The starting design is an antibody Fv against bovine uteroglobin. It sits on a mostly helical surface, with VH chiefly against a helix near the target's C-terminus and VL chiefly over the N-terminal end.

Target sequence: EVCPSLLYVLGNLIAGTPSSFEATLEPFSPDEDMKEATSQLKTLVDTLSPKAKDSMLELMMKIIQSPECA

Starting design: VH: EVQLVQSGAEVKKPGSSVKVSCKASGGTSRFYLVSWVRQAPGQGLEWMGGIIPRLGTANYAQKFQGRVTITADESTSTAYMELSSLRSEDTAVYYCARLEVFPGYLPVSWGQGTLVTVSS VL: NFMLTQPHSVSESPGKTVTISCTRSSGRIYSLFLYWYQQRPGSAPTTVIYRYNQRPSGVPDRFSGSIDSSSNSASLTISGLKTEDEADYYCQSNDFNFNSMVFGGGTKLTVL

Co-folded model of the target and the binder:
């Protein structure tokens, strides 16, 4: 089955704030290198256009609802 | 926060149909699920079906398959549930409930409920 | 498909603590998809717990939630019971792909 935590992390990466995204990672106890890497990734994702972000979220919903994820 | 306002109470005869609306205000996400849940007098909550308006896909509980149609109009932020071939057992309060899927699993918002009474 | 099982009723005196259980019949209980609703007579349900242990704004901190993986169950705990807590309580979860909502049968809480 799809890991709900991964979906939660990815949703906040694309559509969340930097602080809400960081909060999704805390249960996994990231070290300082992991925090730095994910912070850099969030910064890059936040430069995407609103249309690009919406398209990514729409594709994620289609994937989740596909028979492949049943 | 998201507020859901439903259409008013209805009295229907057996064999007819009812269409209930659910209008949202305040939400900013385009990725949300609207579910329809009913509650017969003295009974628990029963899921009927739901729709993800952005995708236009609707899913129905097996019990209601063939009798219920759920639609949505993103331009007016309104979802609809139509139940056909009404029977007295369909007398219930019908609720809409909304979950914003992204960015996270926020609290579900509930409409005020719509009483549908089916009587001869 | 799975079911969520709750006790039909619980009762306790004002000022005391009550716990309402919610057991999932098959498959793992998912913390992110676990909700508790309060419903007073004549009113729509309202969310008192989301993501198994989070309180929406305005819900008193005497409401708390937890999950026990070994019994595949969730619990709603209400401490410092008040007569206004007398209501029906429902647990609810989703399939992971959001195709359905599954409700527990509901628990009537009486505050004696």
């Amino acid at each position: 089955e799809v890991c709900p935590s991964l979906l939660y992390v990815l949703g906040n990466l694309i559509a969340g704030t930097p602080s809400s995204f960081e909060a999704t990672l805390e249960p996994f106890s990231p070290d300082e290198d992991m925090k730095e890497a994910t912070s850099q990734l969030k910064t890059l994702v936040d430069t995407l256009s609103p249309k690009a972000k919406d398209s990514m979220l729409e594709l994620m919903m289609k994937i989740i609802q596909s028979p492949e994820c049943a | 926060e998201v507020q859901l306002v439903q259409s008013g109470a209805e009295v229907k005869k057996p064999g007819s149909s009812v269409k209930v609306s659910c209008k949202a205000s305040g939400g900013t996400s385009r990725f949300y699920l609207v579910s329809w849940v009913r509650q017969a007098p003295g009974q628990g909550l029963e899921w009927m079906g739901g729709i993800i308006p952005r995708l236009g896909t609707a899913n129905y509980a097996q019990k209601f398959q063939g009798r219920v149609t759920i639609t949505a109009d993103e331009s007016t932020s309104t979802a609809y549930m139509e139940l056909s071939s009404l029977r007295s057992e369909d007398t219930a309060v019908y609720y809409c409930a909304r979950l914003e899927v992204f960015p996270g699993y926020l609290p579900v918002s509930w409409g005020q409920g719509t009483l549908v009474t089916v009587s001869s | 498909n799975f079911m969520l099982t709750q006790p039909h009723s619980v009762s306790e005196s004002p000022g005391k603590t009550v716990t309402i259980s919610c057991t999932r019949s098959s498959g793992r209980i998912y913390s992110l998809f676990l909700y508790w609703y309060q419903q007073r007579p004549g009113s729509a349900p309202t969310t008192v717990i989301y993501r198994y242990n989070q309180r929406p704004s305005g819900v008193p901190d005497r409401f708390s939630g937890s999950i026990d993986s070994s019994s595949n169950s969730a619990s709603l705990t209400i401490s410092g019971l008040k007569t206004e807590d007398e209501a029906d309580y429902y647990c609810q979860s989703n399939d992971f792909n959001f195709n359905s909502m599954v409700f527990g049968g509901g628990t009537k809480l009486t505050v004696l």

All structures and outcomes here are computed, not measured, with each effect judged by comparing modelled interfaces. Numbering is sequential along each chain, and binder residues are marked VH or VL.

At the centre, VH F102 lies among target L7, G11, L57, M60 and M61. VH R30 and R54 form salt bridges with target D54 and E58, while VL Y30, L32 and F33 gather around target P4. Each variant is compared with the parent sequence, the best design up to that point.

VL L32->P with VL N99->K leaves predicted binding about the same. The proline keeps the leucine's contact with target Y8 but loses P4. The lysine lies against target Q65, which the asparagine only grazes, and hydrogen-bonds to its backbone. Neither mutation is kept.

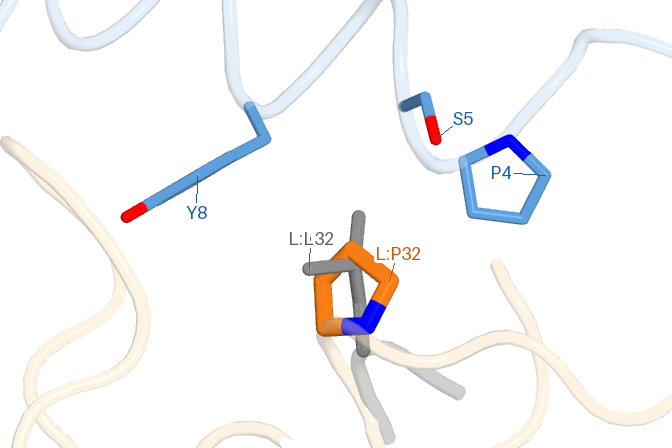
VL L32->P beside target P4, S5 and Y8, with the old side chain gray, the new one orange and target residues blue. These views use one predicted model apiece and draw its polar contacts as dashes; only those that persist from model to model count as bonds in the text.

The variant with VH P103->V and VL N97->S is predicted to bind more weakly. In the parent sequence, the proline touches target N12 and A15 and makes a backbone hydrogen bond to N12, while the asparagine rests on target I64. The variant cannot be placed reliably, so the cause is unresolved.

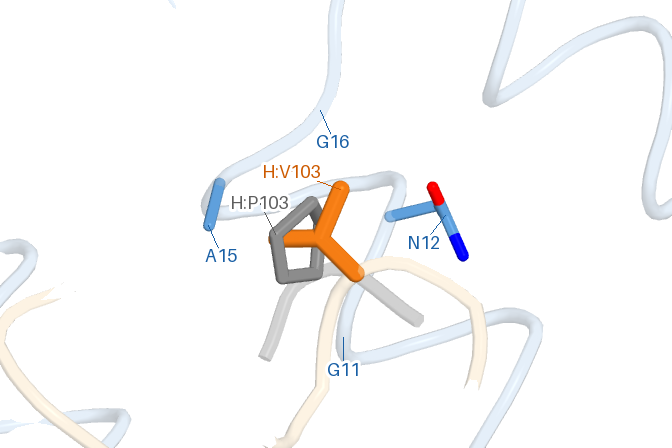
VH P103->V with target G11, N12, A15 and G16.

With VH R30->Y and VH R54->N, predicted binding is far weaker, and the pose is uncertain. Neither neutral replacement can form a salt bridge with target D54 or E58, which suggests that this acidic patch needs a positive partner.

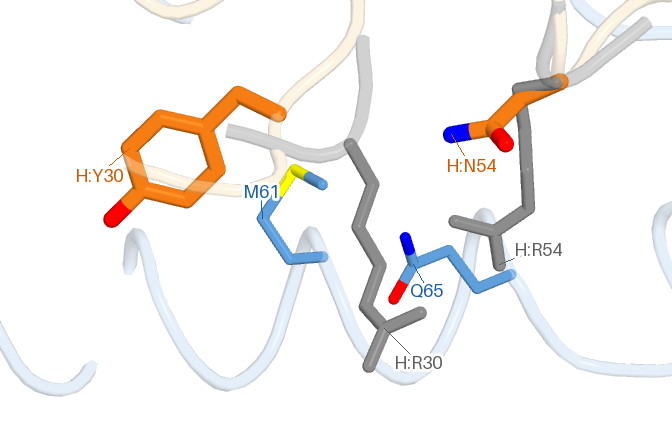
VH R30->Y and R54->N with target M61 and Q65, the old binder laid onto the new pose.

VL N99->K alone is predicted to bind slightly more tightly. The longer side chain again turns a glancing contact with target Q65 into packing and a hydrogen bond to its backbone, and VL F96 and F98 gain contact with target I64. This becomes the parent sequence. By inference, VL L32->P offsets this small benefit when the two are paired.

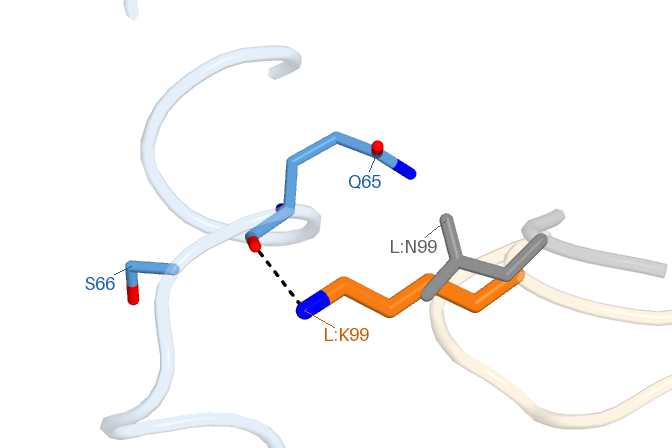
VL N99->K with target Q65 and S66.

Combining VH F31->H with VL N97->I makes little difference to predicted binding. The histidine hydrogen-bonds to target D54 where the phenylalanine packs, and the isoleucine trades a backbone hydrogen bond to target Q65 for nonpolar contact with V2, P4 and L7. The VH R30 salt bridge is lost, so gains and losses may balance.

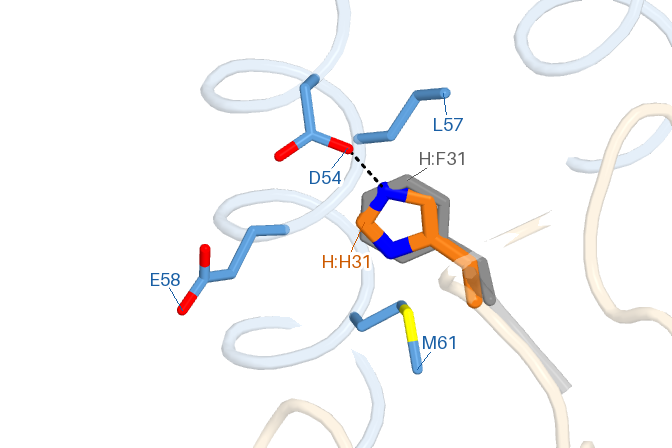
VH F31->H with target D54, L57, E58 and M61.

VH F31->Y weakens predicted binding. The tyrosine keeps the ring's contacts, adds hydrogen bonds to target D54 and reaches M61. However, VH F102 loses target L7, and VL F96 loses target P4 and L7, so the new bonds may come at the expense of packing elsewhere.

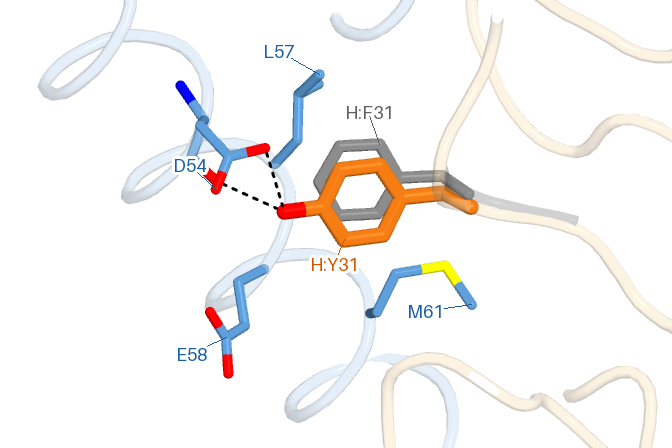
VH F31->Y with target D54, L57, E58 and M61.

A variant carrying VH F102->L and VL K99->Y is predicted to bind far more weakly. No dependable pose emerges. Leucine may underfill the hydrophobic patch around target L57, M60 and M61, and tyrosine may not reproduce the lysine's bond to target Q65, but the effects cannot be separated.

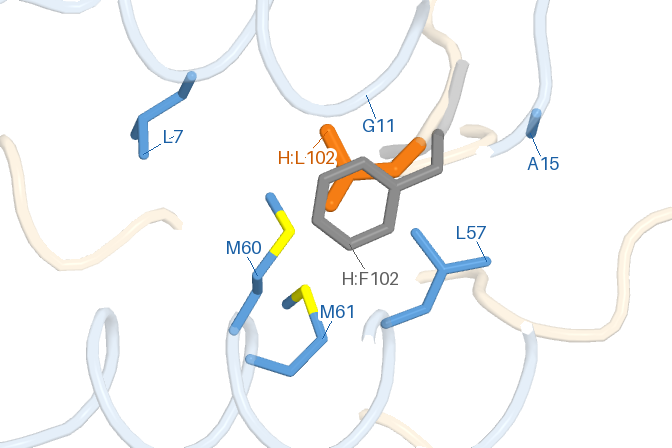
VH F102->L with target L7, G11, A15, L57, M60 and M61.

Predicted binding is essentially unchanged by VH F31->M. The methionine stays on target E58 but exchanges D54 and L57 for M61, which VH I52 and V101 no longer touch. An aromatic ring appears dispensable here.

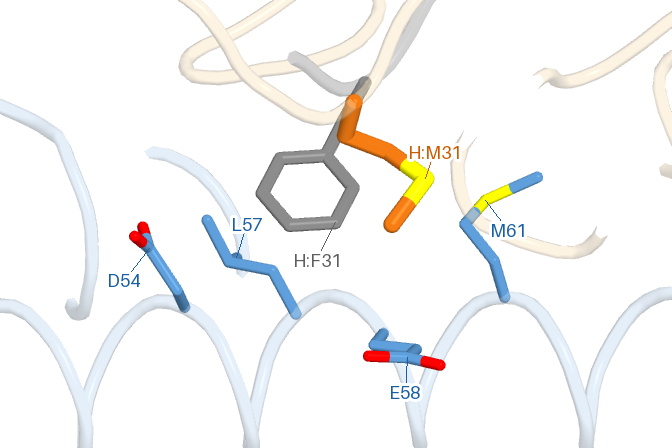
VH F31->M with target D54, L57, E58 and M61.

VH F31->Y together with VL K99->N gives much weaker predicted binding. The new contacts are too uncertain to read. The tyrosine is unfavorable alone, and the asparagine undoes the helpful lysine at target Q65, so both probably contribute.

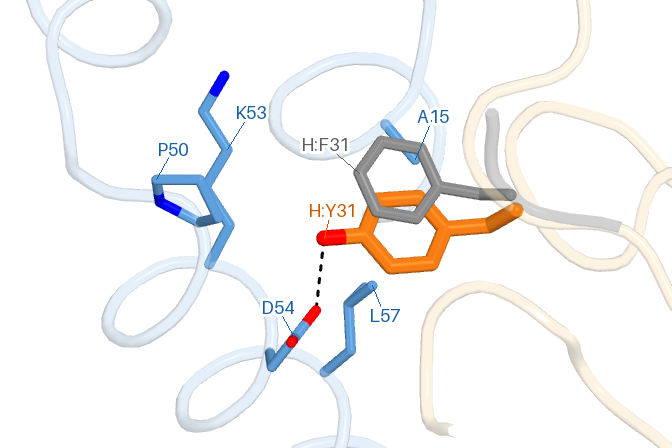
VH F31->Y with target K53, D54 and L57, the old binder laid onto the new pose.

After VL F33->Y, predicted binding holds steady. Either ring rests on target P4, and a new backbone hydrogen bond from VL L32 to target E1 brings no evident advantage.

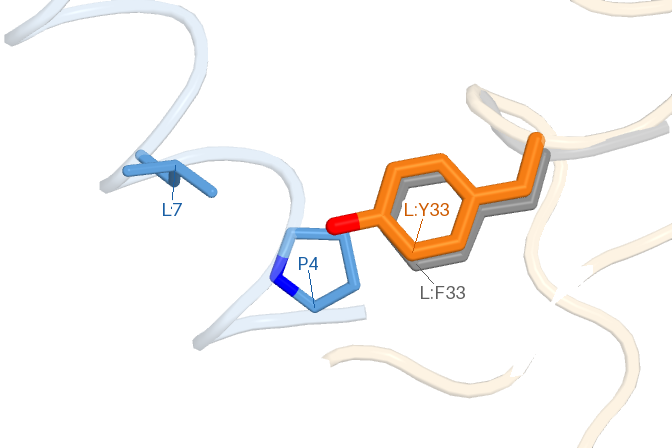
VL F33->Y with target P4 and L7.

With VH R30->K and VL N97->G, the Fv is predicted to bind slightly more tightly. Lysine preserves the salt bridge to target D54, and glycine preserves the bond to target Q65, which needs only the binder's backbone. These unchanged contacts do not explain the gain. Both mutations join the parent sequence.

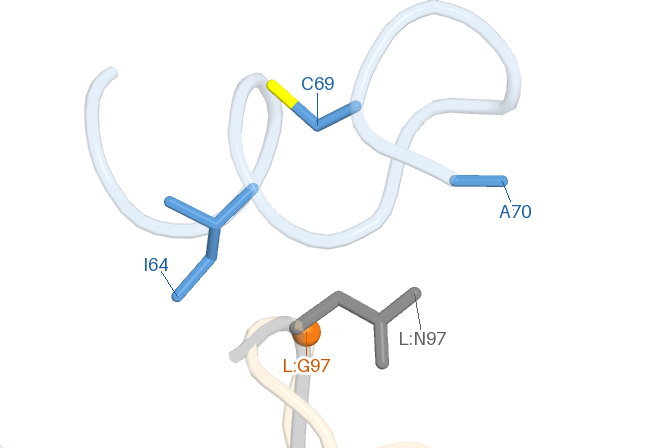
VL N97->G with target I64, C69 and A70.

The VL G97->I variant is predicted to bind about as tightly as the parent sequence. Isoleucine retains the backbone bond to target Q65 and adds packing on V2 and L7. Losses across the interface, including the VH K30 salt bridge, may cancel that benefit.

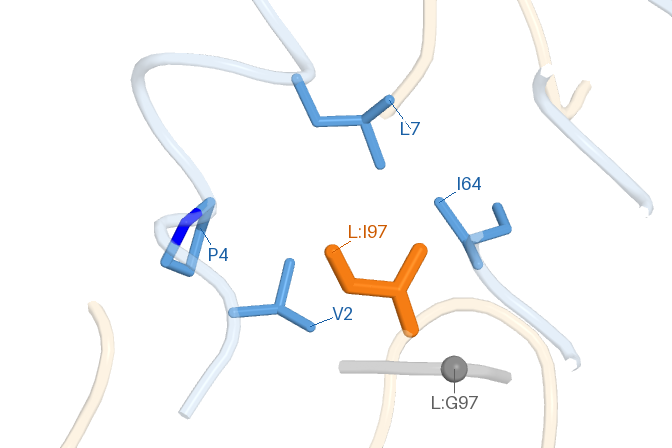
VL G97->I with target V2, P4, L7 and I64.

VL F98->L makes predicted binding slightly stronger. Leucine still covers target I64 and adds a backbone hydrogen bond to Q65. VH N59 also bonds to target Q65, and VL K99 to the backbone of target S66. The smaller side chain may let the loop settle closer, and it is carried forward.

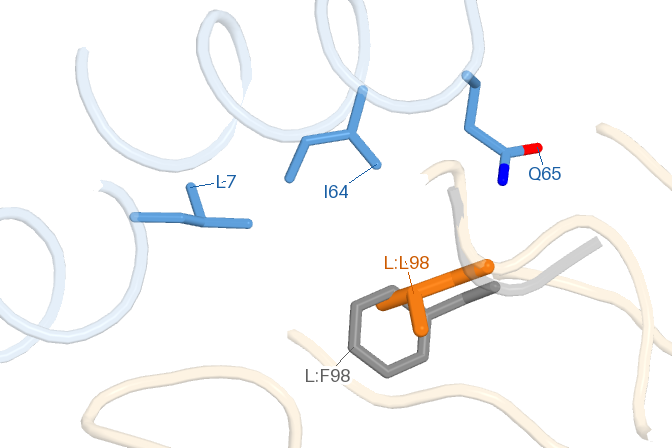
VL F98->L with target L7, I64 and Q65.

For VH L55->F with VH F102->W, predicted binding is weaker. Both larger residues keep the old contacts and extend to target Q65 and I64 respectively, but VH I52 loses target M61 and Q65. The added bulk may displace neighbouring side chains.

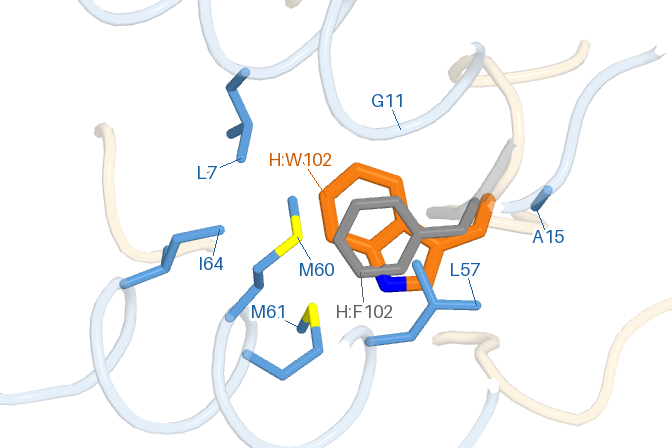
VH F102->W with target L7, G11, L57, M60, M61 and I64.

Pairing VH K30->R with VL F33->W yields a variant predicted to bind more weakly. The salt bridge to target D54 and the ring contact with P4 both persist, while VH T57 loses its hydrogen bond to target Q65 and VL F96 leaves target P4. Tryptophan may crowd this edge, though the arginine could share the cost.

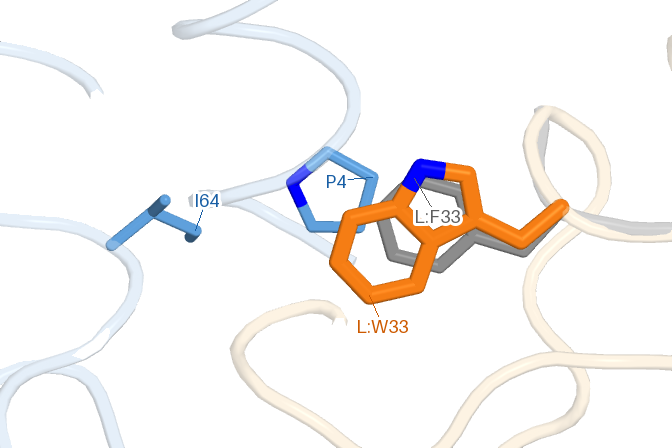
VL F33->W with target P4 and I64.

VL Y30->R with VL L32->G strengthens predicted binding. The old residues both pack on target P4, the leucine also on S5 and Y8, whereas the new ones only brush the target. VL F33 now reaches target Y8, so removing bulk may improve the loop's fit, although neither mutation is tested alone. Both enter the parent sequence.

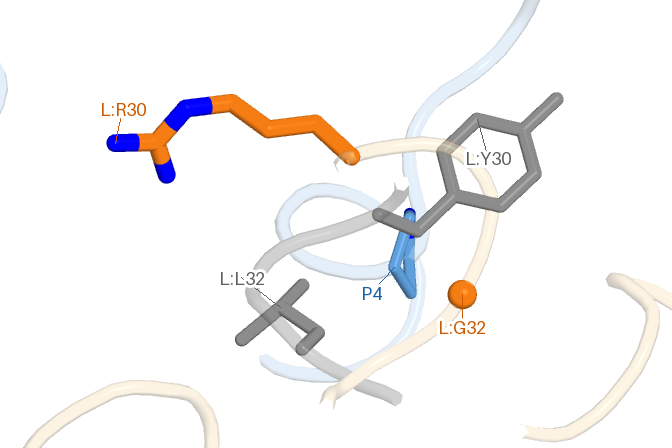
VL Y30->R and L32->G with target P4, the old binder laid onto the new pose.

VH I52->L with VL G97->N has little effect on predicted binding. Leucine covers target M61 and Q65 as isoleucine does, and asparagine makes the same backbone bond to target Q65 as glycine. The parent sequence stands.

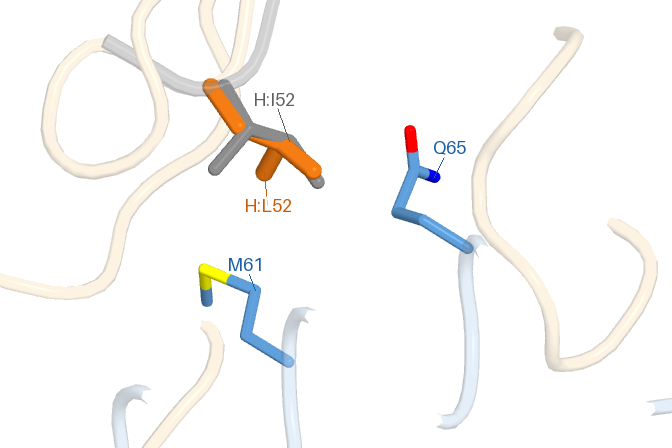
VH I52->L with target M61 and Q65.

The best design overall carries VH R30->K and VL Y30->R, L32->G, N97->G, F98->L and N99->K. It is predicted to bind far more tightly than the starting design, with moderate confidence in the modelled interface.

Final design: VH: EVQLVQSGAEVKKPGSSVKVSCKASGGTSKFYLVSWVRQAPGQGLEWMGGIIPRLGTANYAQKFQGRVTITADESTSTAYMELSSLRSEDTAVYYCARLEVFPGYLPVSWGQGTLVTVSS VL: NFMLTQPHSVSESPGKTVTISCTRSSGRIRSGFLYWYQQRPGSAPTTVIYRYNQRPSGVPDRFSGSIDSSSNSASLTISGLKTEDEADYYCQSNDFGLKSMVFGGGTKLTVL

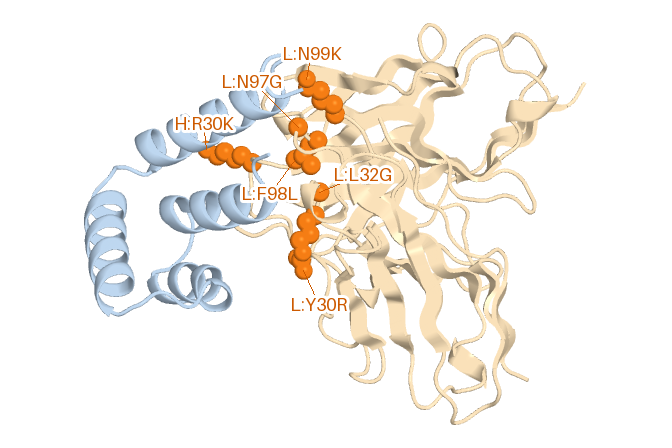
The final complex, with the target pale blue, the binder pale orange and side chains that differ from the start as orange spheres.

Against this target, the predictions favor a hydrophobic centre, with VH F102 on target L57, M60 and M61, VH P103 beside it, and aliphatic residues at VH 52 and 55. They favor positive side chains at VH 30 and 54, opposite target D54 and E58, and phenylalanine or methionine at VH 31. Around target I64 to S66, leucine at VL 98 and lysine at VL 99 are preferred, while VL 97 bonds through its backbone and tolerates several residues. Near target P4, the preferred arrangement is VL R30 with G32, alongside a ring at VL 33.

The predictions argue against tyrosine at VH 31 and against removing both positive charges at the acidic patch. Replacing VH F102 or P103, or putting tryptophan at VL 33, also looks unfavorable, though that evidence comes only from paired mutations.